User: The target is the PTS system enzyme IIA component from Lactobacillus.

Target sequence: MTEELLKAESCFVLRAEDRADMFAQVYKKLLEQGLVAAGFLDQVVDREEDFPTGLASCNLAPDLPNLAFPHTEGCFVKEQRVVPIKLLAPVSFKSMVDPSRELPVGFCFMLLDQKADGQAELLARTMTFLSQAEPAALSRIFAQTDPAGLYSALREEGF

Starting nanobody: QVQLQESGGGLVQAGGSLRLSCVASGRTDSILATVWFRQAPGKERKFVAAIYGGGTSYAESVKGRFTISRDNAKNTVHLQMNSLKPEDTAVYYCHSILYDNFADYWGKGTQVTVSS

This is the structural model for those sequences.
């Protein structure tokens, strides 16, 4: 990932009651940073319901959290960014491979791109990183409970 | 566009094995995940197994008996089905999900019949 795409101020560690609360908390921070416009929250909530992004991680390494990759079509996105989000308690997302199943998600990569094909590219690059990273490296990244530590761990592994 | 073609179905006795194949053509480099579903007569389609980027996933009813794998050189995903039971009788569908807007495509299905 390029230095422009991953920024320390856009790495979050939070606790949320549910998926809607998580999106609302993240949206507030992204809006304050000028990364998104009004309308983004409704769009990401609706898109996640229609096209779930939850993904089971059990085959990547032992004890990794399940993941999600929330994103939008981009019309309310102001800057391209990958936004890592550590969830201190699990939040339910539907599985992208089987939307009838709920997954307790512990970590998200929210993808911000003004163009829909750019968000697909960000997703592909993120998935490539996850598939190629050492299991111990993933465990260390996802165990971070401090935003600066999360940023540093991702940078050290070449994210 | 992605086209999917299943093969390998048939009639087998309980305890037997079958190997299903799903061959993809078209924009195969855009495929994020390939998923097997199955549908018994009069029932809803049910998840069986998936293969994606860094992992695999299985329905609880098939864990330890079925194995999903990918041959990237042939753009083919396989489902090895061992220790087959009559309850596994269904039409098996291959389903692909693409990186691009999570667009999805379905194959036509292949019949698996397990006799008691």
């Amino acid at each position: 990932m390029t230095e422009e795409l991953l920024k320390a101020e856009s790495c979050f560690v939070l606790r949320a009651e549910d998926r809607a609360d998580m999106f609302a908390q993240v949206y507030k921070k992204l809006l304050e940073q000028g990364l998104v416009a009004a309308g983004f929250l409704d769009q990401v909530v609706d898109r996640e319901e229609d096209f779930p992004t939850g993904l089971a991680s059990c085959n990547l390494a032992p004890d990794l959290p399940n993941l999600a990759f929330p994103h939008t079509e981009g019309c309310f996105v102001k800057e391209q960014r990958v936004v890592p989000i550590k969830l201190l308690a699990p939040v339910s997302f539907k599985s992208m491979v089987d939307p009838s199943r709920e997954l307790p998600v512990g970590f998200c990569f929210m993808l911000l791109d003004q163009k829909a094909d750019g968000q697909a590219e960000l997703l592909a690059r993120t998935m490539t990183f996850l598939s190629q990273a050492e299991p111990a490296a993933l465990s260390r990244i996802f165990a971070q409970t401090d935003p600066a530590g999360l940023y540093s761990a991702l940078r050290e592994e070449g994210f | 566009q992605v086209q999917l073609q299943e093969s390998g179905g048939g009639l087998v006795q309980a305890g037997g094995s079958l190997r299903l194949s799903c061959v993809a053509s078209g924009r195969t480099d855009s495929i994020l995940a390939t998923v097997w579903f199955r549908q018994a007569p009069g029932k809803e389609r049910k998840f069986v197994a998936a293969i994606y980027g860094g992992g695999t996933s299985y329905a609880e009813s098939v864990k330890g008996r079925f194995t999903i794998s990918r041959d990237n050189a042939k753009n083919t995903v396989h489902l090895q089905m061992n220790s087959l039971k009559p309850e596994d009788t269904a039409v098996y569908y291959c389903h692909s999900i693409l990186y691009d807007n999570f667009a999805d495509y379905w194959g036509k299905g292949t019949q698996v019949t397990v006799s008691s």

Expert: Every structure and effect described here comes from a computer prediction of the interface, not from a measurement.

User: Numbering each chain sequentially, what does A50F do in the nanobody's CDR2?

Expert: It is predicted to weaken binding greatly, so the starting design remains the template. A50 rests against the target's V97. With phenylalanine there is no reliable model of the complex, possibly because a ring cannot fit where a methyl group sits.

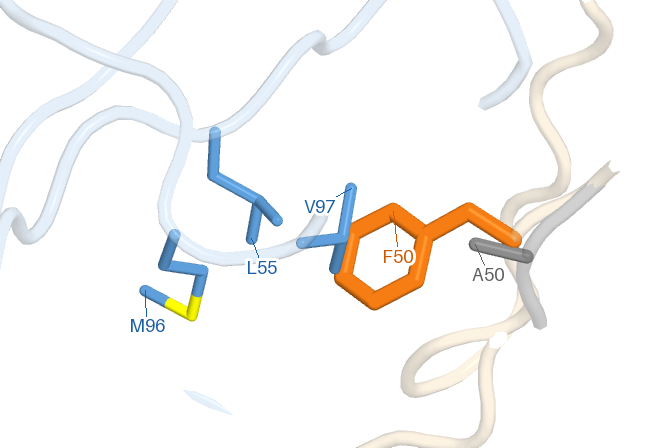
A50F overlaid on the template's pose, with the old side chain gray, the new one orange and target residues L55, M96 and V97 blue. Each close-up shows one of several predicted models, with close polar atoms joined by dashes; some don't hold up in repeat predictions, and the text doesn't count them.

User: What about Y52M, in the same loop?

Expert: Predicted binding weakens sharply, and the mutation is dropped. Y52 lies against the target's L55 and V97 and hydrogen bonds to the backbone of its A56. Methionine's placement is uncertain, but it has neither the flat ring nor the hydroxyl, and either loss could matter.

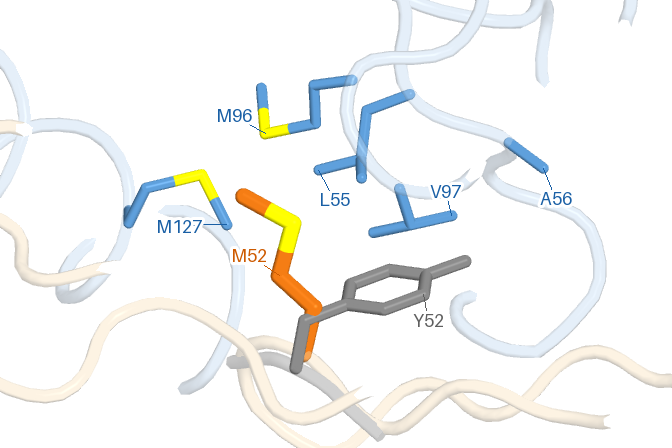
Y52M superimposed on the template, beside target residues L55, A56 and V97.

User: How does F102D in CDR3 fare?

Expert: F102D is predicted to strengthen binding, and this variant becomes the template. Phenylalanine contacts the target's T53, H71, M96 and L123, whereas aspartate touches only its F51. Elsewhere, binder Y52 gains packing against target A56 and the backbone of binder Y58 bonds to target R101, while binder T56 loses a hydrogen bond to target N59. The reduced packing at 102 does not explain the gain, which may reflect a small resettling of the nanobody.

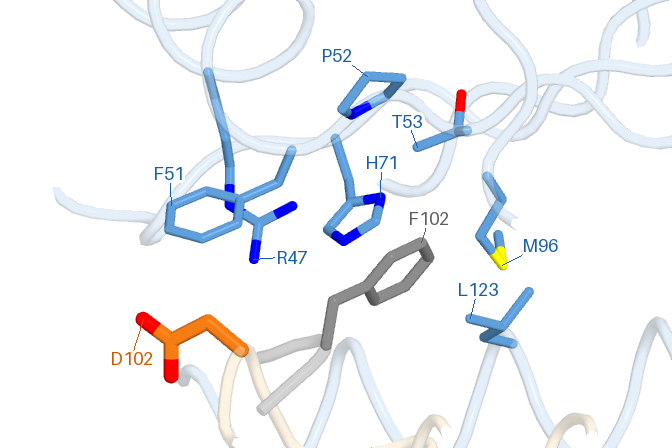
F102D with target residues F51, T53, H71, M96 and L123.

User: And Y99I, also in CDR3?

Expert: It is predicted to weaken binding severely, so Y99 stays. The tyrosine lies along a target helix, covering L123, A124 and M127. The variant has no dependable pose, though a shorter, branched side chain would plausibly fail to span that surface.

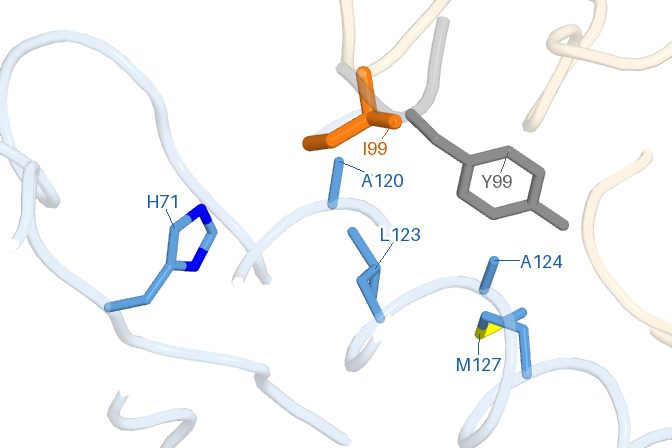
Y99I placed on the template's pose, near target residues L123, A124 and M127.

User: What happens with L32F in CDR1?

Expert: Binding is predicted to weaken, and the template keeps L32. Leucine touches the target's M96 and L123; phenylalanine keeps M96 but trades L123 for M127. The backbones of binder T56 and D100 gain hydrogen bonds to target N59 and R47, respectively. However, the Y52 and Y58 contacts that came with F102D disappear, and binder Y99 loses target M127, suggesting that the larger ring displaces its neighbors.

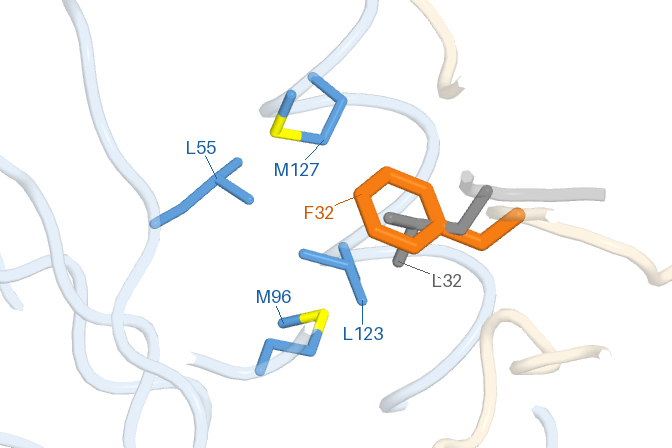
L32F among target residues M96, L123 and M127.

User: What is the effect of I97L in CDR3?

Expert: The prediction is much weaker binding, so I97 is retained. It sits against the target loop residues M96 and V97. The leucine variant cannot be placed with confidence. Since the two side chains are equal in size, the position of the branch may be what matters.

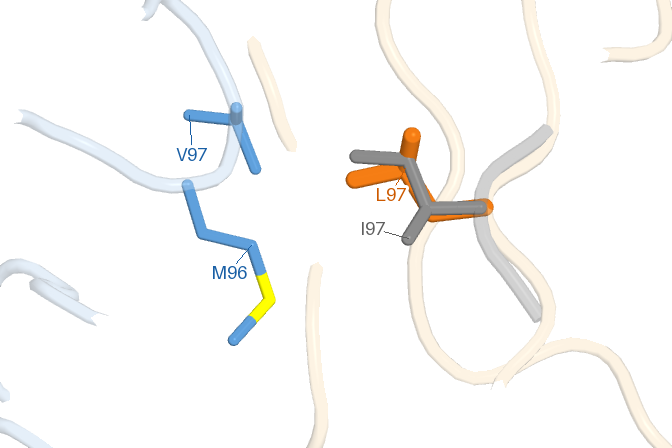
I97L overlaid on the template, next to target residues M96 and V97.

User: Back at position 99, what does Y99H do?

Expert: Y99H is predicted to weaken binding greatly and is set aside. No trustworthy pose shows what replaces tyrosine's contacts with the target's L123, A124 and M127. Histidine is aromatic but smaller and more polar, which probably suits this nonpolar helix face poorly.

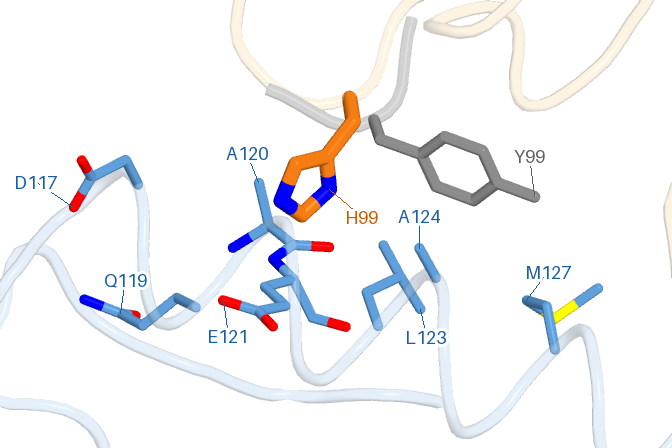
Y99H in the template's pose, with target residues A120, L123, A124 and M127.

User: How about G54V in CDR2?

Expert: This mutation is predicted to strengthen binding and joins the template. G54 makes a backbone-to-backbone hydrogen bond with the target's C58. Valine adds a side chain that reaches the target's L67, M127 and L130, so the gain likely comes from covering hydrophobic surface that glycine cannot.

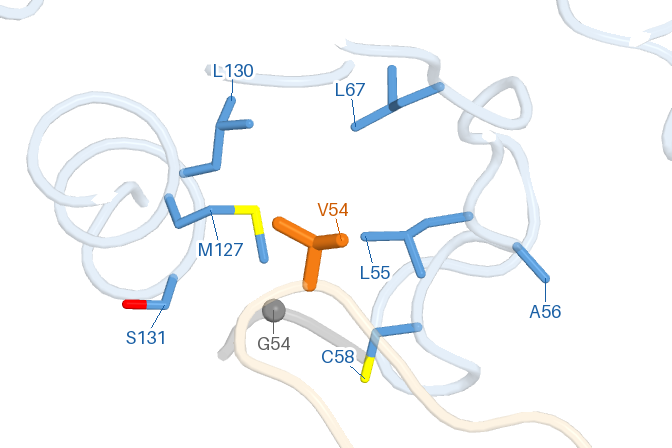
G54V with target residues C58, L67, M127 and L130.

User: What does N101W do in CDR3?

Expert: It is predicted to weaken binding by a wide margin, so N101 stays. Asparagine only grazes the target's R47 and F51, while tryptophan spreads over its F51, P52, T53, H71, M96 and L123. The added contacts do not explain the loss. They largely match those of the binder's original F102, however, so a bulky aromatic group may be a poor fit for this patch.

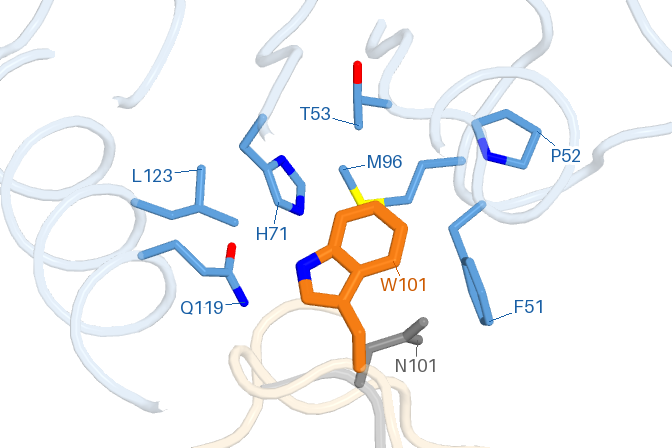
N101W beside target residues F51, P52, T53, H71, M96 and L123.

User: And G55I in CDR2?

Expert: Modelled binding becomes far weaker, leaving the template unchanged. G55 makes only glancing contact with the target's A56 and C58. The isoleucine variant's pose is too uncertain to interpret, although a side chain branched so close to the backbone could strain the loop.

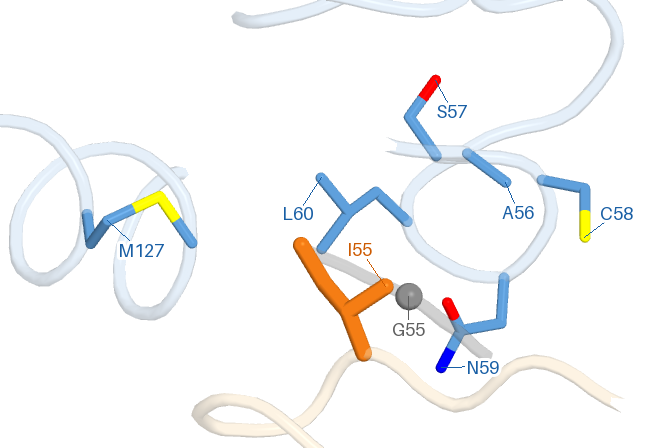
G55I near target residues A56, S57, C58, N59 and L60.

User: What about G55A?

Expert: Alanine is also predicted to weaken binding greatly and is not kept. There is no reliable pose to compare with glycine's light touch on the target's A56 and C58. Perhaps losing glycine's backbone freedom carries a cost that a methyl group cannot repay.

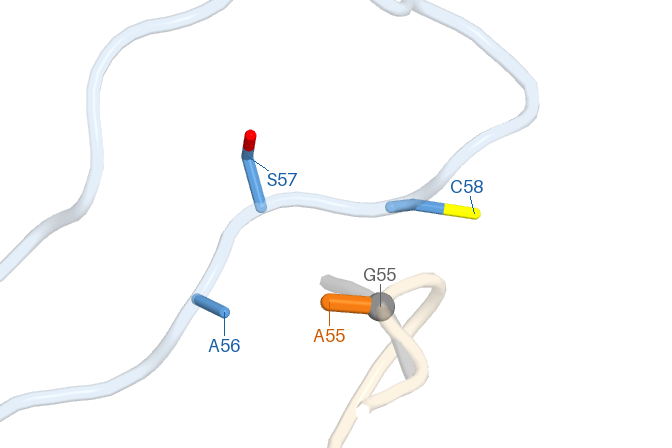
G55A superimposed on the template, with target residues A56, S57 and C58.

User: How does G55L compare with the template?

Expert: Predicted binding again weakens sharply, so the template holds. Glycine's faint contacts with the target's A56 and C58 give way to no well-defined arrangement. Leucine branches farther out than isoleucine, so branching near the backbone cannot be the whole explanation.

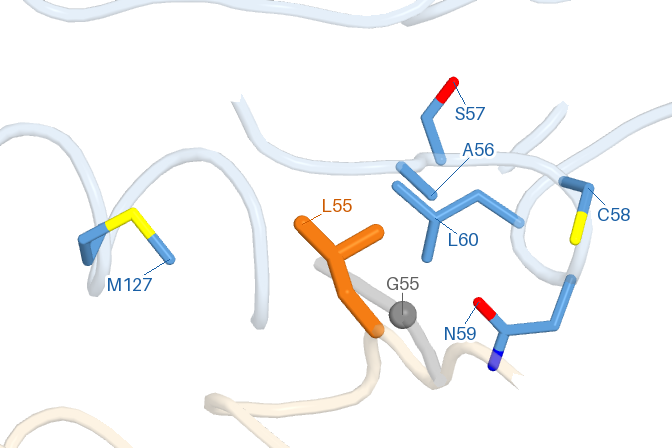
G55L alongside target residues A56, S57, C58, N59 and L60.

User: Returning to CDR3, what comes of N101K?

Expert: A large weakening of binding is predicted, and the mutation is discarded. N101 brushes the target's R47 and F51, and the lysine variant has no credible pose. Its positive charge might be repelled by R47, but charge cannot explain the tryptophan result. Both replacements may simply be too large.

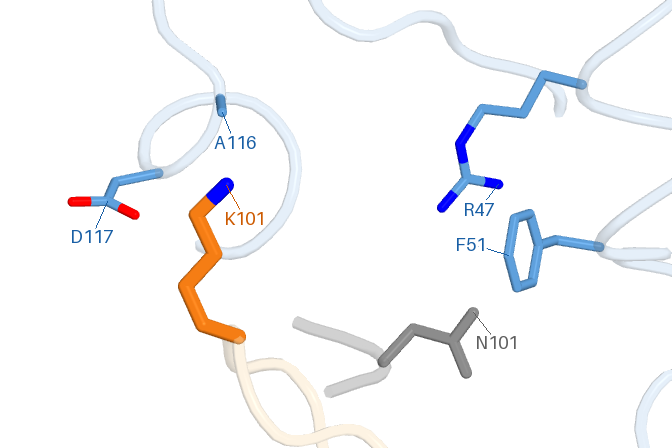
N101K placed on the template's pose, near target residues R47 and F51.

User: What does Y52N do in CDR2?

Expert: It is predicted to weaken binding severely, so Y52 remains. Tyrosine contacts the target's L55, A56 and V97 and bonds to the A56 backbone. Asparagine's position is unresolved. With both a nonpolar and a short polar replacement faring badly, the site seems to need ring packing and a far-reaching hydrogen bond together.

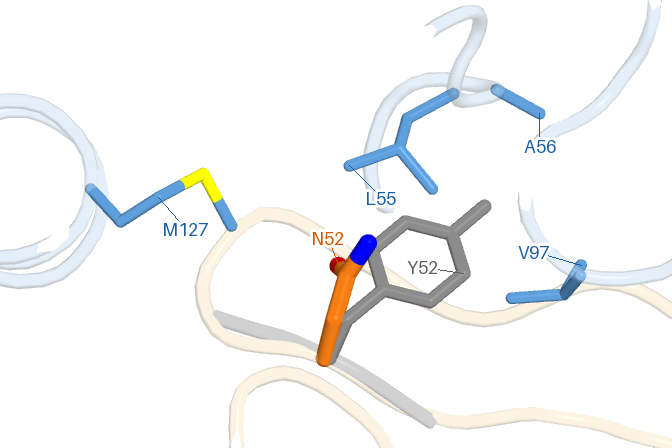
Y52N overlaid on the template, beside target residues L55, A56 and V97.

User: And G55Y?

Expert: G55Y is predicted to strengthen binding greatly, making this variant the template. Where glycine hardly meets the target, tyrosine lies against its S57, L60 and L130 and hydrogen bonds to the L130 backbone. The backbones of binder V54 and T56 also gain bonds to target N59, and V54 shifts from target M127 and L130 to S131. Tyrosine's reach and hydroxyl, which alanine, isoleucine and leucine lack, may anchor the loop well enough to repay the loss of glycine.

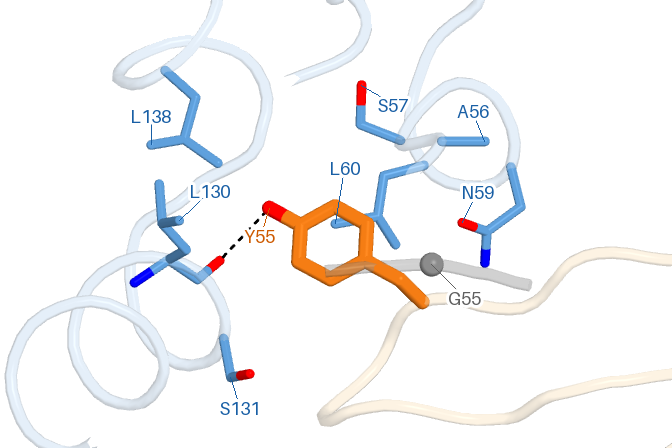
G55Y with target residues S57, N59, L60, L130 and S131.

User: What is the effect of D102L in CDR3?

Expert: Binding is predicted to strengthen, and the mutation is carried forward. In this template D102 has no lasting contact with the target, whereas leucine settles against its F51, H71 and M96. The backbone of binder V54 also gains a hydrogen bond to target S131. Leucine may cover this largely nonpolar patch without phenylalanine's bulk, though the two are not compared in the same template.

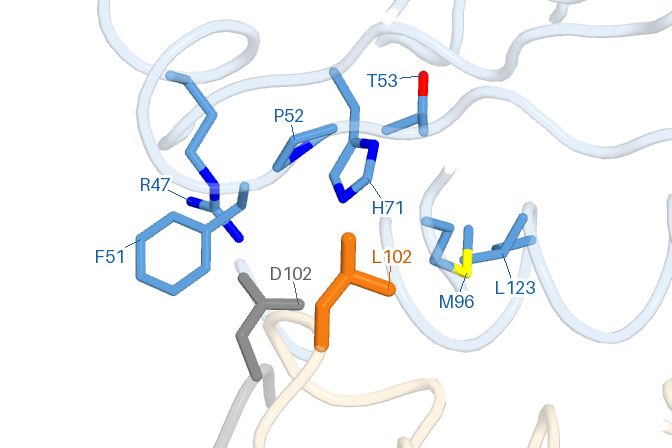
D102L among target residues F51, H71 and M96.

User: What happens with A50L in CDR2?

Expert: It is predicted to weaken binding greatly, so A50 keeps its place against the target's V97. As with phenylalanine, no convincing complex emerges, which supports the idea that only a small side chain fits here.

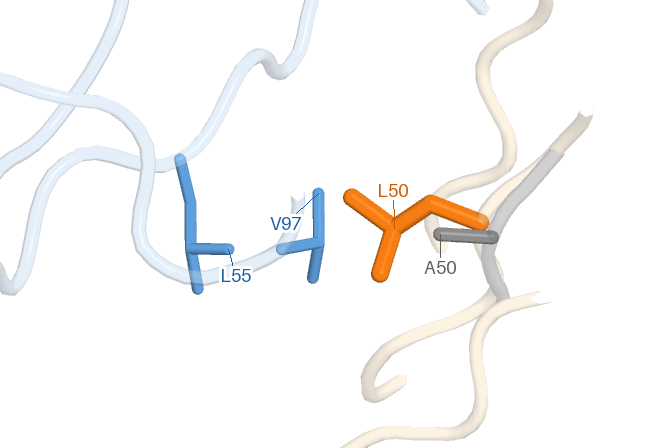
A50L in the template's pose, next to target residues L55 and V97.

User: Which design is best overall?

Expert: The one carrying G54V, G55Y and F102L, the last reached by way of aspartate. It is predicted to bind far more strongly than the starting nanobody, and its interface is modelled with confidence.

Final sequence: QVQLQESGGGLVQAGGSLRLSCVASGRTDSILATVWFRQAPGKERKFVAAIYGVYTSYAESVKGRFTISRDNAKNTVHLQMNSLKPEDTAVYYCHSILYDNLADYWGKGTQVTVSS

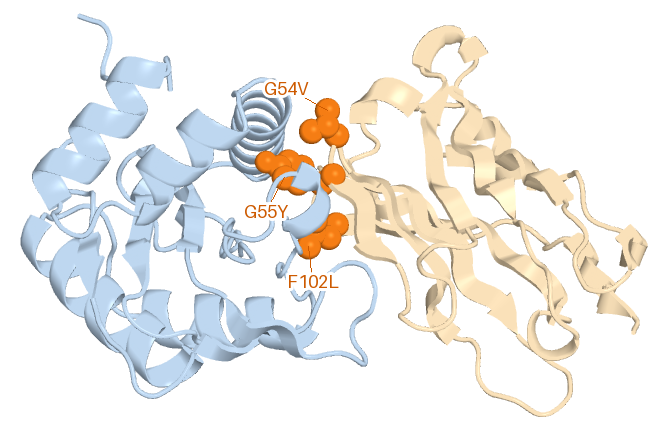
The final complex, with the target pale blue, the binder pale orange and the side chains that differ from the start as orange spheres.

User: What does this target want from a binder?

Expert: The predictions favor a close nonpolar fit around the target's M96 and V97, supplied by the binder's L32, a small A50 and a beta-branched I97. Binder V35 and F47 also contact that loop but are untested. Tyrosine is preferred at binder position 52, where it combines packing with a bond to the target's backbone, and at 99, where it covers the target helix from A120 to M127.

In CDR2, they favor valine at 54 and tyrosine at 55, engaging the target's L60, L130 and S131 while the loop's backbone bonds to target N59. In CDR3, they favor leucine at 102 against the target's F51, H71 and M96, and a compact, polar N101, which hydrogen bonds to target R47 in the final model.

They argue against extra bulk at binder positions 32, 50 and 101, aliphatic side chains at 55, leucine at 97, and smaller substitutes for Y52 or Y99. Matching the local shape appears to matter more than simply adding contacts.